Q: The target is thioredoxin from Rikenellaceae: MNNFKQTISRTTPTLVDFYATWCGPCRTMHPILDRLAETLGSRVTILRYDIDDPQNAELVAEHSVRSVPTLVLYRAGRVAWRGSGVVSADHLADIIARIEKER

The starting antibody Fv is: VH: QVQLVQSGAEVKKPGASVKVSCKASGYTFTTKLIHWVRQAPGQGLEWMGWIYPLLDIINFAQIFQGRVTLTRDTSISTAYMDLNRLKSDDTAVYYCARLYYRRGDDTGPYFDVWGAGTTVTVSS VL: DIQMTQSPSSLSASVGDRVTITCQASQDVYPYLNWYQQQPGKAPKLLIYDATNLHTGVPSRFSGSGSGTDFTFTISSLQPEDIGTYYCQQLYDPPTFGGGTKLEIK

Structure prediction before any mutation:
Amino acid sequence: MNNFKQTISRTTPTLVDFYATWCGPCRTMHPILDRLAETLGSRVTILRYDIDDPQNAELVAEHSVRSVPTLVLYRAGRVAWRGSGVVSADHLADIIARIEKER
Amino acid sequence: QVQLVQSGAEVKKPGASVKVSCKASGYTFTTKLIHWVRQAPGQGLEWMGWIYPLLDIINFAQIFQGRVTLTRDTSISTAYMDLNRLKSDDTAVYYCARLYYRRGDDTGPYFDVWGAGTTVTVSS
Amino acid sequence: DIQMTQSPSSLSASVGDRVTITCQASQDVYPYLNWYQQQPGKAPKLLIYDATNLHTGVPSRFSGSGSGTDFTFTISSLQPEDIGTYYCQQLYDPPTFGGGTKLEIK
């Protein structure tokens, strides 16, 4: 059983970042995600997948990744939000807070 | 030896479309982005877009929105650039270029290999 | 999009002269700034990547410096074969080029 599926099934939100090392905005997103993790602590799990890594090919295909960075927010096994490009830590925190209140 | 071989010169009328090909050899085609850059006569370089052949992911300059289509055929290691609704100011040399980078040694990104260019002339 | 302002647009210099070209980005591009040479009738050729690194086979008279928004390209001692147009290019996202500097030999 893949730990990805177990992680995204939790009621704690999981933010998934599909990135590439050749992608400038992806490099901007990484410190933003680090700040988000520091701010929210255990309220969010952050997973990062390099689209150029062959081990991630199935995950990339399953998510229909068409741009980088692609951000997918899961809760309880369901996609709660999806976006691409650079997103601020405050904006992501607001999205996560809204999702937490929906159930 | 890494090469990008482009299709031949084209002469088109305003309103027509053009499809430029870029055939790669000497490396694994799917592993590197292909960028498209054009240069009007006597002008500088203008970036048009890129395609990642492995995943068929594309991006292009906003000024080409709705006019440019980037595709590839991995079975023949070839990238394509289609530009439609041609205008006289689309007259240019169109280049394909490979984006090089290496994860482990902080090399790149940069355009390391360029095609020789395809001249597209749009005239009435 | 990130605008690249390259100066000068043209220059004329003698063999042996020190030549300096500058590029300014409209926002931070970190070190993701490359320099290309284009000789008449040819495709561009990479000289410098990541602001400061010489590409394989490029003569040591070429150099680059800078980071962030301000970048400089230098030819320490101009040679006859250095004629052409030089372009800076940011590759942070989306790629954009400077307007070019046409270099002529007196």

A: Every structure and effect described here comes from a prediction model, not a measurement, and may not reflect real binding.

Q: Numbering each chain sequentially, with target residues unprefixed, the first design has H:Ile57Met and H:Asp105Glu. H:Ile57 touches Arg66, while H:Asp105 has no steady partner. Does the binder hold on any differently?

A: It is predicted to hold on far better, and becomes the current lead. H:Met57 spans Val65, Arg66 and Ser67, H:Arg103 gains contact with Asp52, and H:Glu105 stays free. Methionine's reach may help, though neither replacement is tested alone.

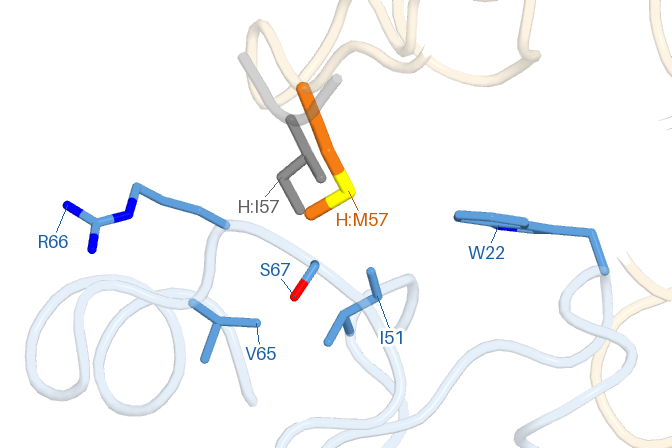
H:Ile57Met beside Val65, Arg66 and Ser67, with the old side chain gray, the new one orange and the target blue. Dashes in these pictures mark polar contacts in a single prediction; some don't hold up in repeat predictions, and the text doesn't count them.

Q: What's the likely effect of H:Tyr101Gly with H:Gly108Pro? The tyrosine lies against Trp22 and hydrogen-bonds to Asp52; the glycine grazes Arg27.

A: Likely a large loss in binding. H:Gly101 has no steady contact, H:Pro108 only grazes Arg27, and H:Thr107 loses its backbone bond there. Removing the ring and stiffening the loop may both hurt.

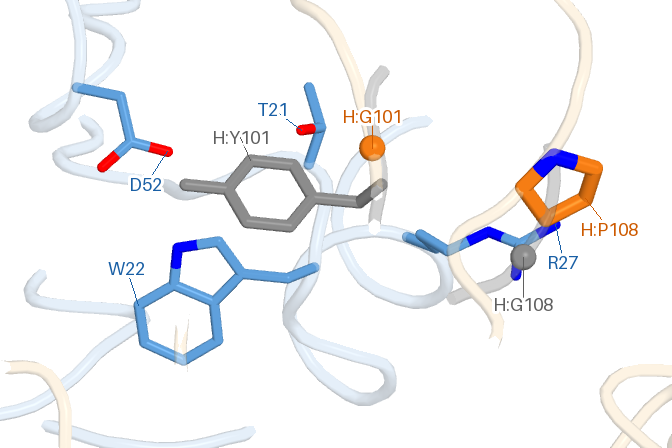
H:Tyr101Gly and H:Gly108Pro near Trp22, Arg27 and Asp52.

Q: H:Leu33 touches Trp22, and H:Arg102 brushes Thr21. Do H:Leu33Trp and H:Arg102Leu leave the target more firmly bound?

A: No, far less firmly, as modelled. H:Trp33 adds Ile51 and Asp52 contacts, but H:Tyr52 loses Trp22, suggesting crowding. H:Leu102 has no steady partner.

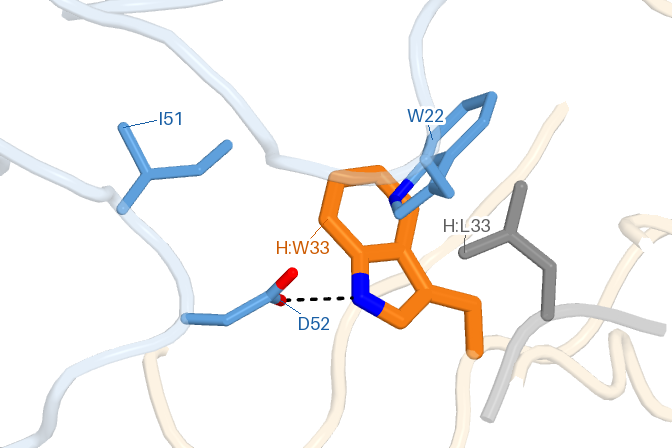
H:Leu33Trp near Trp22, Ile51 and Asp52.

Q: How does H:Tyr52Val with H:Tyr101Thr compare with the current lead? Both tyrosines touch Trp22 and hydrogen-bond to Asp52, and H:Tyr52 also meets Ile51.

A: Its predicted affinity falls short. Both smaller side chains keep only Trp22, probably lacking the reach for Asp52.

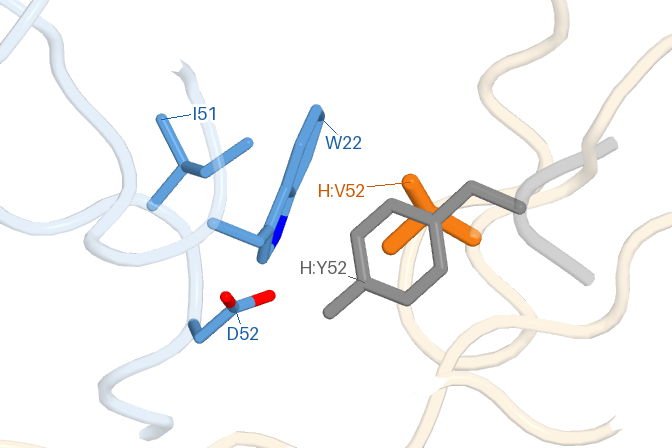
H:Tyr52Val near Trp22, Ile51 and Asp52.

Q: What affinity change is expected from H:Tyr101Asp and H:Arg102Tyr, replacing the ring against Trp22 and Asp52 and the arginine near Thr21?

A: A large decrease, although H:Asp101 hydrogen-bonds to Thr21 and the Trp22 backbone and forms a salt bridge with Arg27. H:Tyr102 has no steady contact. The new bonds may not repay burying a charge where a ring was.

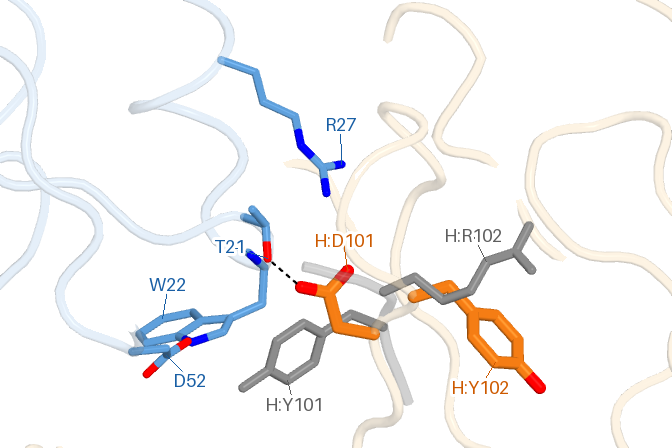
H:Tyr101Asp and H:Arg102Tyr near Thr21, Trp22 and Arg27.

Q: H:Tyr52 bonds to Asp52, and H:Leu55 touches Ile51. If we swap in H:Tyr52Phe and H:Leu55Lys, does the hold change?

A: Yes, it is predicted to weaken greatly. H:Phe52 touches Trp22, Ile51 and Asp52 without the hydrogen bond, and H:Lys55 meets Val60. The missing hydroxyl or the charge on a nonpolar patch could be responsible.

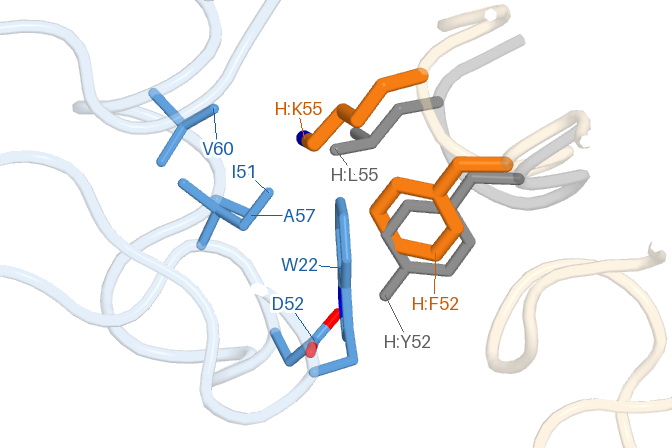
H:Tyr52Phe and H:Leu55Lys near Ile51, Asp52 and Val60.

Q: What's the likely effect of H:Tyr101Thr and H:Arg102Thr, where the old residues meet Trp22 and Asp52 and skim Thr21, respectively?

A: Likely a loss in binding. H:Thr101 keeps Trp22 but drops Asp52, and H:Thr102 still skims Thr21. Threonine seems a poor substitute for the ring.

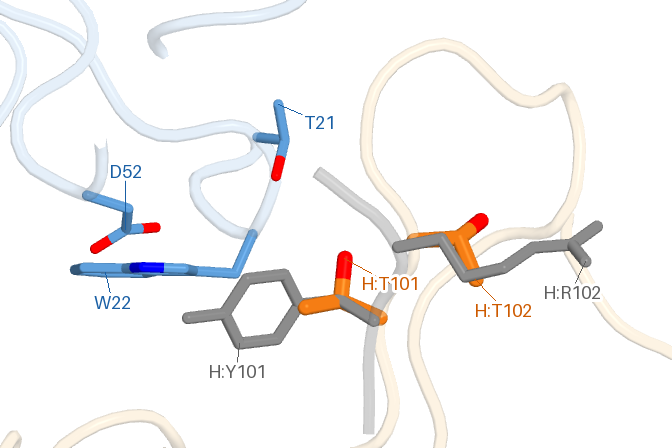
H:Tyr101Thr and H:Arg102Thr near Thr21, Trp22 and Asp52.

Q: H:Asp106 forms a salt bridge with Arg27, which L:Tyr32 also touches. Is the target bound more firmly with H:Asp106Lys and L:Tyr32Met?

A: Yes, more firmly in the prediction, and this becomes the current lead. H:Lys106 only grazes Arg27, while L:Met32 rests against Gly24 and Arg27. The backbones of H:Gly104 and H:Gly108 now hydrogen-bond to Thr21 and Arg27, respectively, and L:Tyr30 to Thr28. This rearrangement may outweigh losing the salt bridge and the H:Thr107 bond to Arg27.

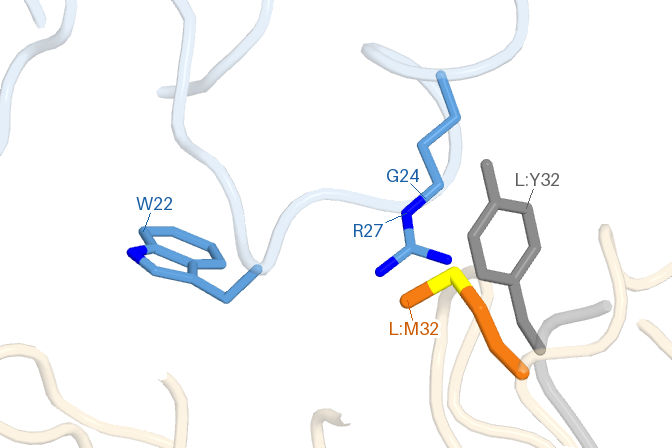
L:Tyr32Met near Trp22, Gly24 and Arg27.

Q: Neither H:Leu54 nor H:Thr107 steadily touches the target. How does H:Leu54Arg with H:Thr107Ala compare?

A: Its predicted affinity closely matches the current lead, which stays. H:Arg54 bonds to the Ile51 backbone and pairs with Asp52, while H:Ala107 remains free. The cost of shedding water may cancel those gains.

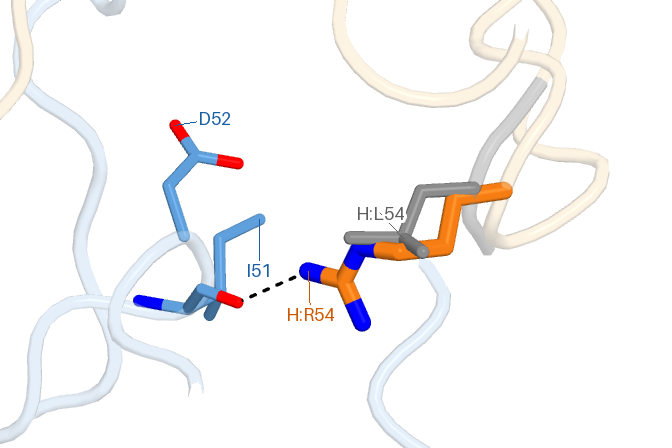
H:Leu54Arg near Ile51 and Asp52.

Q: What change is expected from H:Tyr52Asp and H:Tyr101Phe? H:Tyr52 meets Trp22, Ile51 and Asp52; H:Tyr101 now touches only Trp22.

A: A large decrease in predicted affinity. The binder cannot be placed reliably, so its contacts are unknown. Repulsion between H:Asp52 and the target's Asp52 is one possibility.

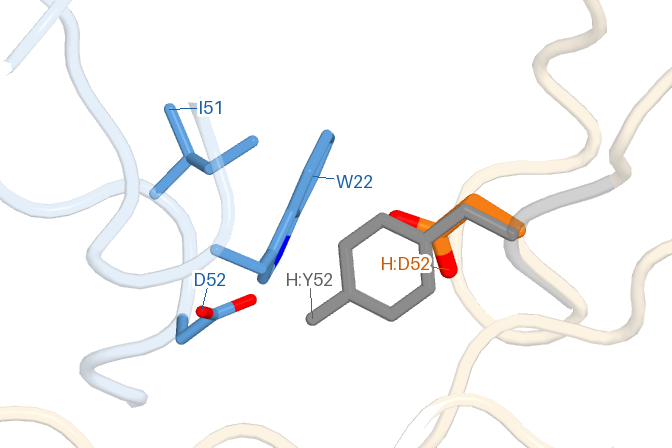
H:Tyr52Asp laid onto the earlier design's pose, near Trp22, Ile51 and Asp52.

Q: The H:Gly108 backbone bonds to Arg27, and L:Met32 touches Gly24 and Arg27. Do H:Gly108Glu and L:Met32Glu alter the hold?

A: Yes, the modelled hold is far weaker. L:Glu32 forms a salt bridge with Arg27, but H:Glu108 disengages and H:Gly104 loses Thr21. Charge pairing apparently cannot replace the loop's close fit.

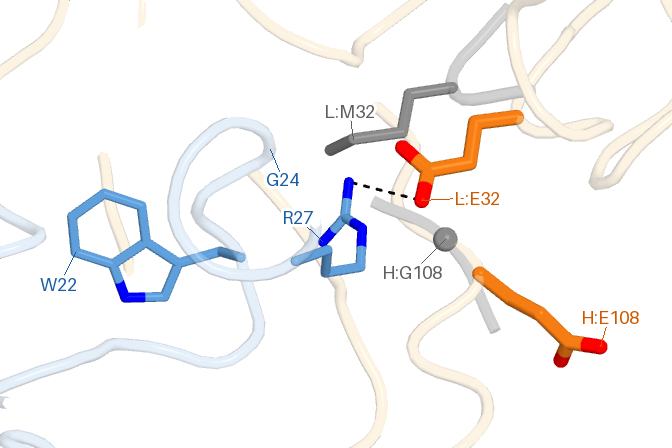
L:Met32Glu and H:Gly108Glu near Gly24 and Arg27.

Q: What's the likely effect of H:Tyr101Leu and H:Gly104Leu, given the ring on Trp22 and the glycine's bond to Thr21?

A: Likely a loss in binding. H:Leu101 touches Thr21 and Trp22, but the backbone bond goes, as does a salt bridge from H:Arg103 to Asp53. The loop may be shifting.

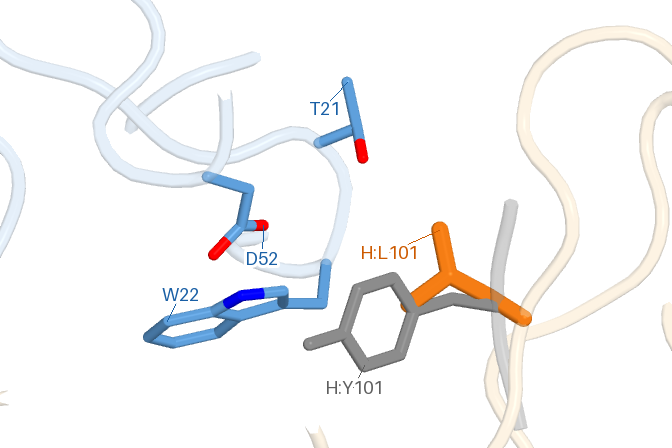
H:Tyr101Leu near Thr21, Trp22 and Asp52.

Q: H:Tyr101 sits on Trp22, and L:Asp93 on Pro25. Do H:Tyr101Phe and L:Asp93Tyr bind the target more firmly?

A: No, about as firmly by prediction, so neither is kept. Both contacts persist and H:Phe101 adds Asp52, though H:Gly104 loses Thr21. The ring at H:101 seems to matter more than its hydroxyl.

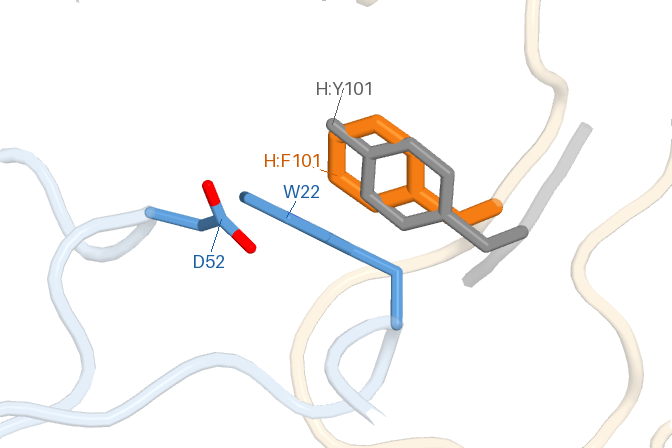
H:Tyr101Phe near Trp22 and Asp52.

Q: How does H:Tyr101Ile with H:Pro109Leu compare? Both old residues touch Trp22.

A: Its computed affinity falls far short. Both new residues still meet Trp22, but H:Leu99 loses it and H:Met57 loses Ile51. Branched side chains may distort the fit around the tryptophan.

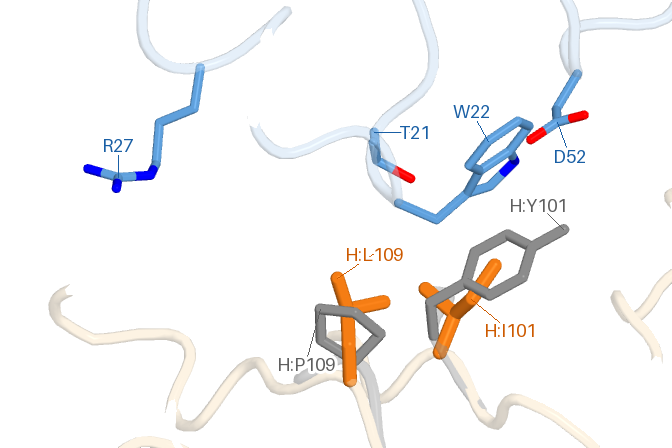
H:Tyr101Ile and H:Pro109Leu near Trp22 and Arg27.

Q: H:Leu99 touches Trp22, and H:Gly108 bonds to Arg27. What is expected from H:Leu99Tyr and H:Gly108Gln?

A: A large decrease in predicted affinity. Each new residue merely brushes the old partner, and H:Gly104 loses Thr21. There is probably little room for added bulk.

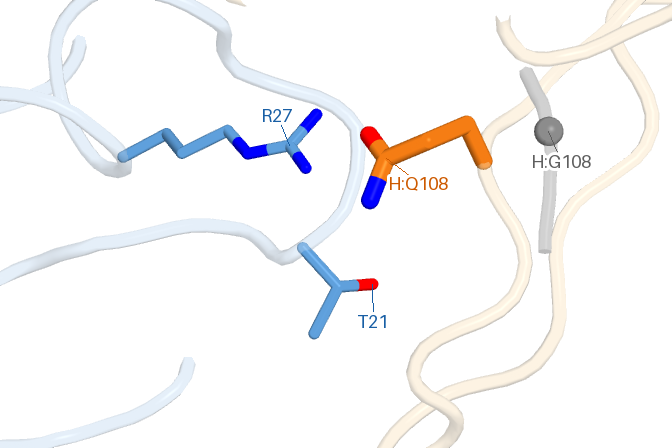
H:Gly108Gln near Thr21 and Arg27.

Q: If H:Gly104Asn and H:Gly108Pro replace the glycines bonded to Thr21 and Arg27, does the hold differ?

A: Yes, it is predicted to loosen. Both backbone bonds vanish, although L:Asp50 gains a salt bridge with Arg27. Glycine's flexibility may be what allows the close approach.

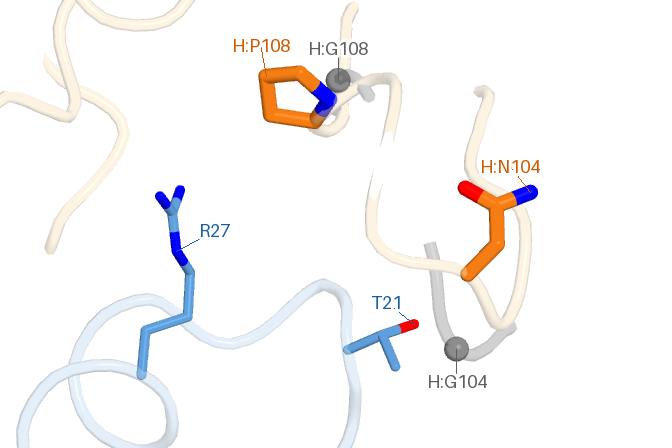
H:Gly104Asn and H:Gly108Pro near Thr21 and Arg27.

Q: What's the likely effect of H:Arg102Gln and L:Tyr92Ile? The arginine skims Thr21. The tyrosine lies against Gly24 and Pro25, hydrogen-bonding to Thr28 and, backbone to backbone, to Gly24.

A: Likely a large loss in binding. L:Ile92 only grazes those residues, H:Gln102 has no steady contact, and H:Tyr52 and H:Leu55 lose Ile51. The tyrosine may anchor this edge, though its effect is not isolated.

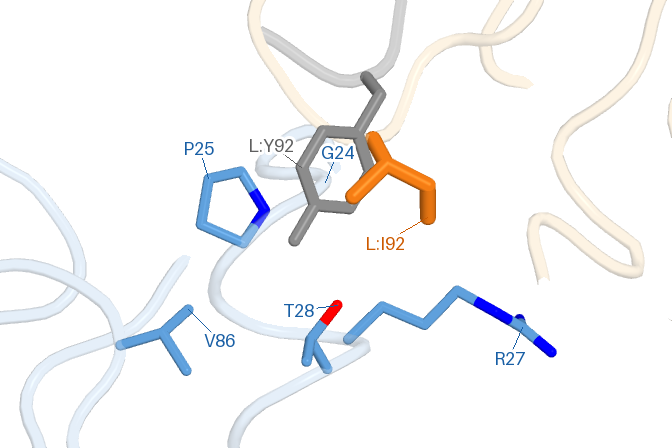
L:Tyr92Ile near Gly24, Pro25 and Thr28.

Q: Which design is best overall?

A: The one carrying H:Ile57Met, H:Asp105Glu, H:Asp106Lys and L:Tyr32Met, with a confidently modelled interface and far better predicted binding than the start: VH: QVQLVQSGAEVKKPGASVKVSCKASGYTFTTKLIHWVRQAPGQGLEWMGWIYPLLDMINFAQIFQGRVTLTRDTSISTAYMDLNRLKSDDTAVYYCARLYYRRGEKTGPYFDVWGAGTTVTVSS VL: DIQMTQSPSSLSASVGDRVTITCQASQDVYPMLNWYQQQPGKAPKLLIYDATNLHTGVPSRFSGSGSGTDFTFTISSLQPEDIGTYYCQQLYDPPTFGGGTKLEIK

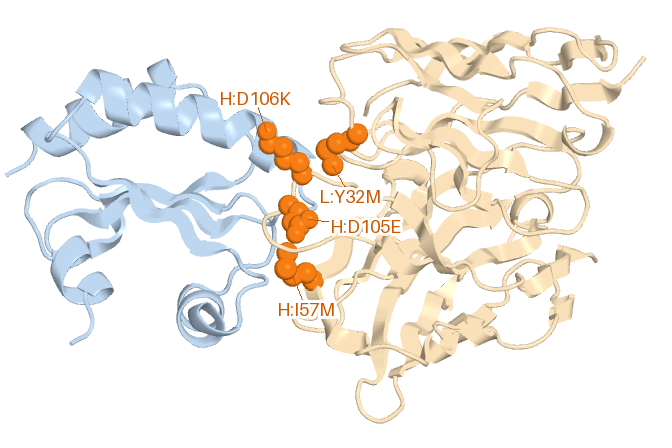
The final complex, with the target pale blue, the binder pale orange and the changed side chains as orange spheres.

Q: What does this target want from a binder?

A: The predictions favor enclosing Trp22 with nonpolar and aromatic side chains: H:Leu33, H:Trp50, H:Tyr52, H:Leu99, H:Pro109 and a ring at H:101. Nearby, they favor the H:Tyr52 hydroxyl for Asp52, H:Arg103 against Asp50 and Asp53, and nonpolar H:Leu55 and H:Met57 around Ile51. Along the helix from Gly24 to Thr28, they favor L:Met32 and tyrosines at L:30 and L:92, with glycines at H:104 and H:108 offering backbone bonds to Thr21 and Arg27.

Because the replacements come in pairs, individual roles remain inferences. Still, the predictions argue against crowding Trp22, removing its neighboring rings, replacing those glycines, or trading a close fit for a new salt bridge.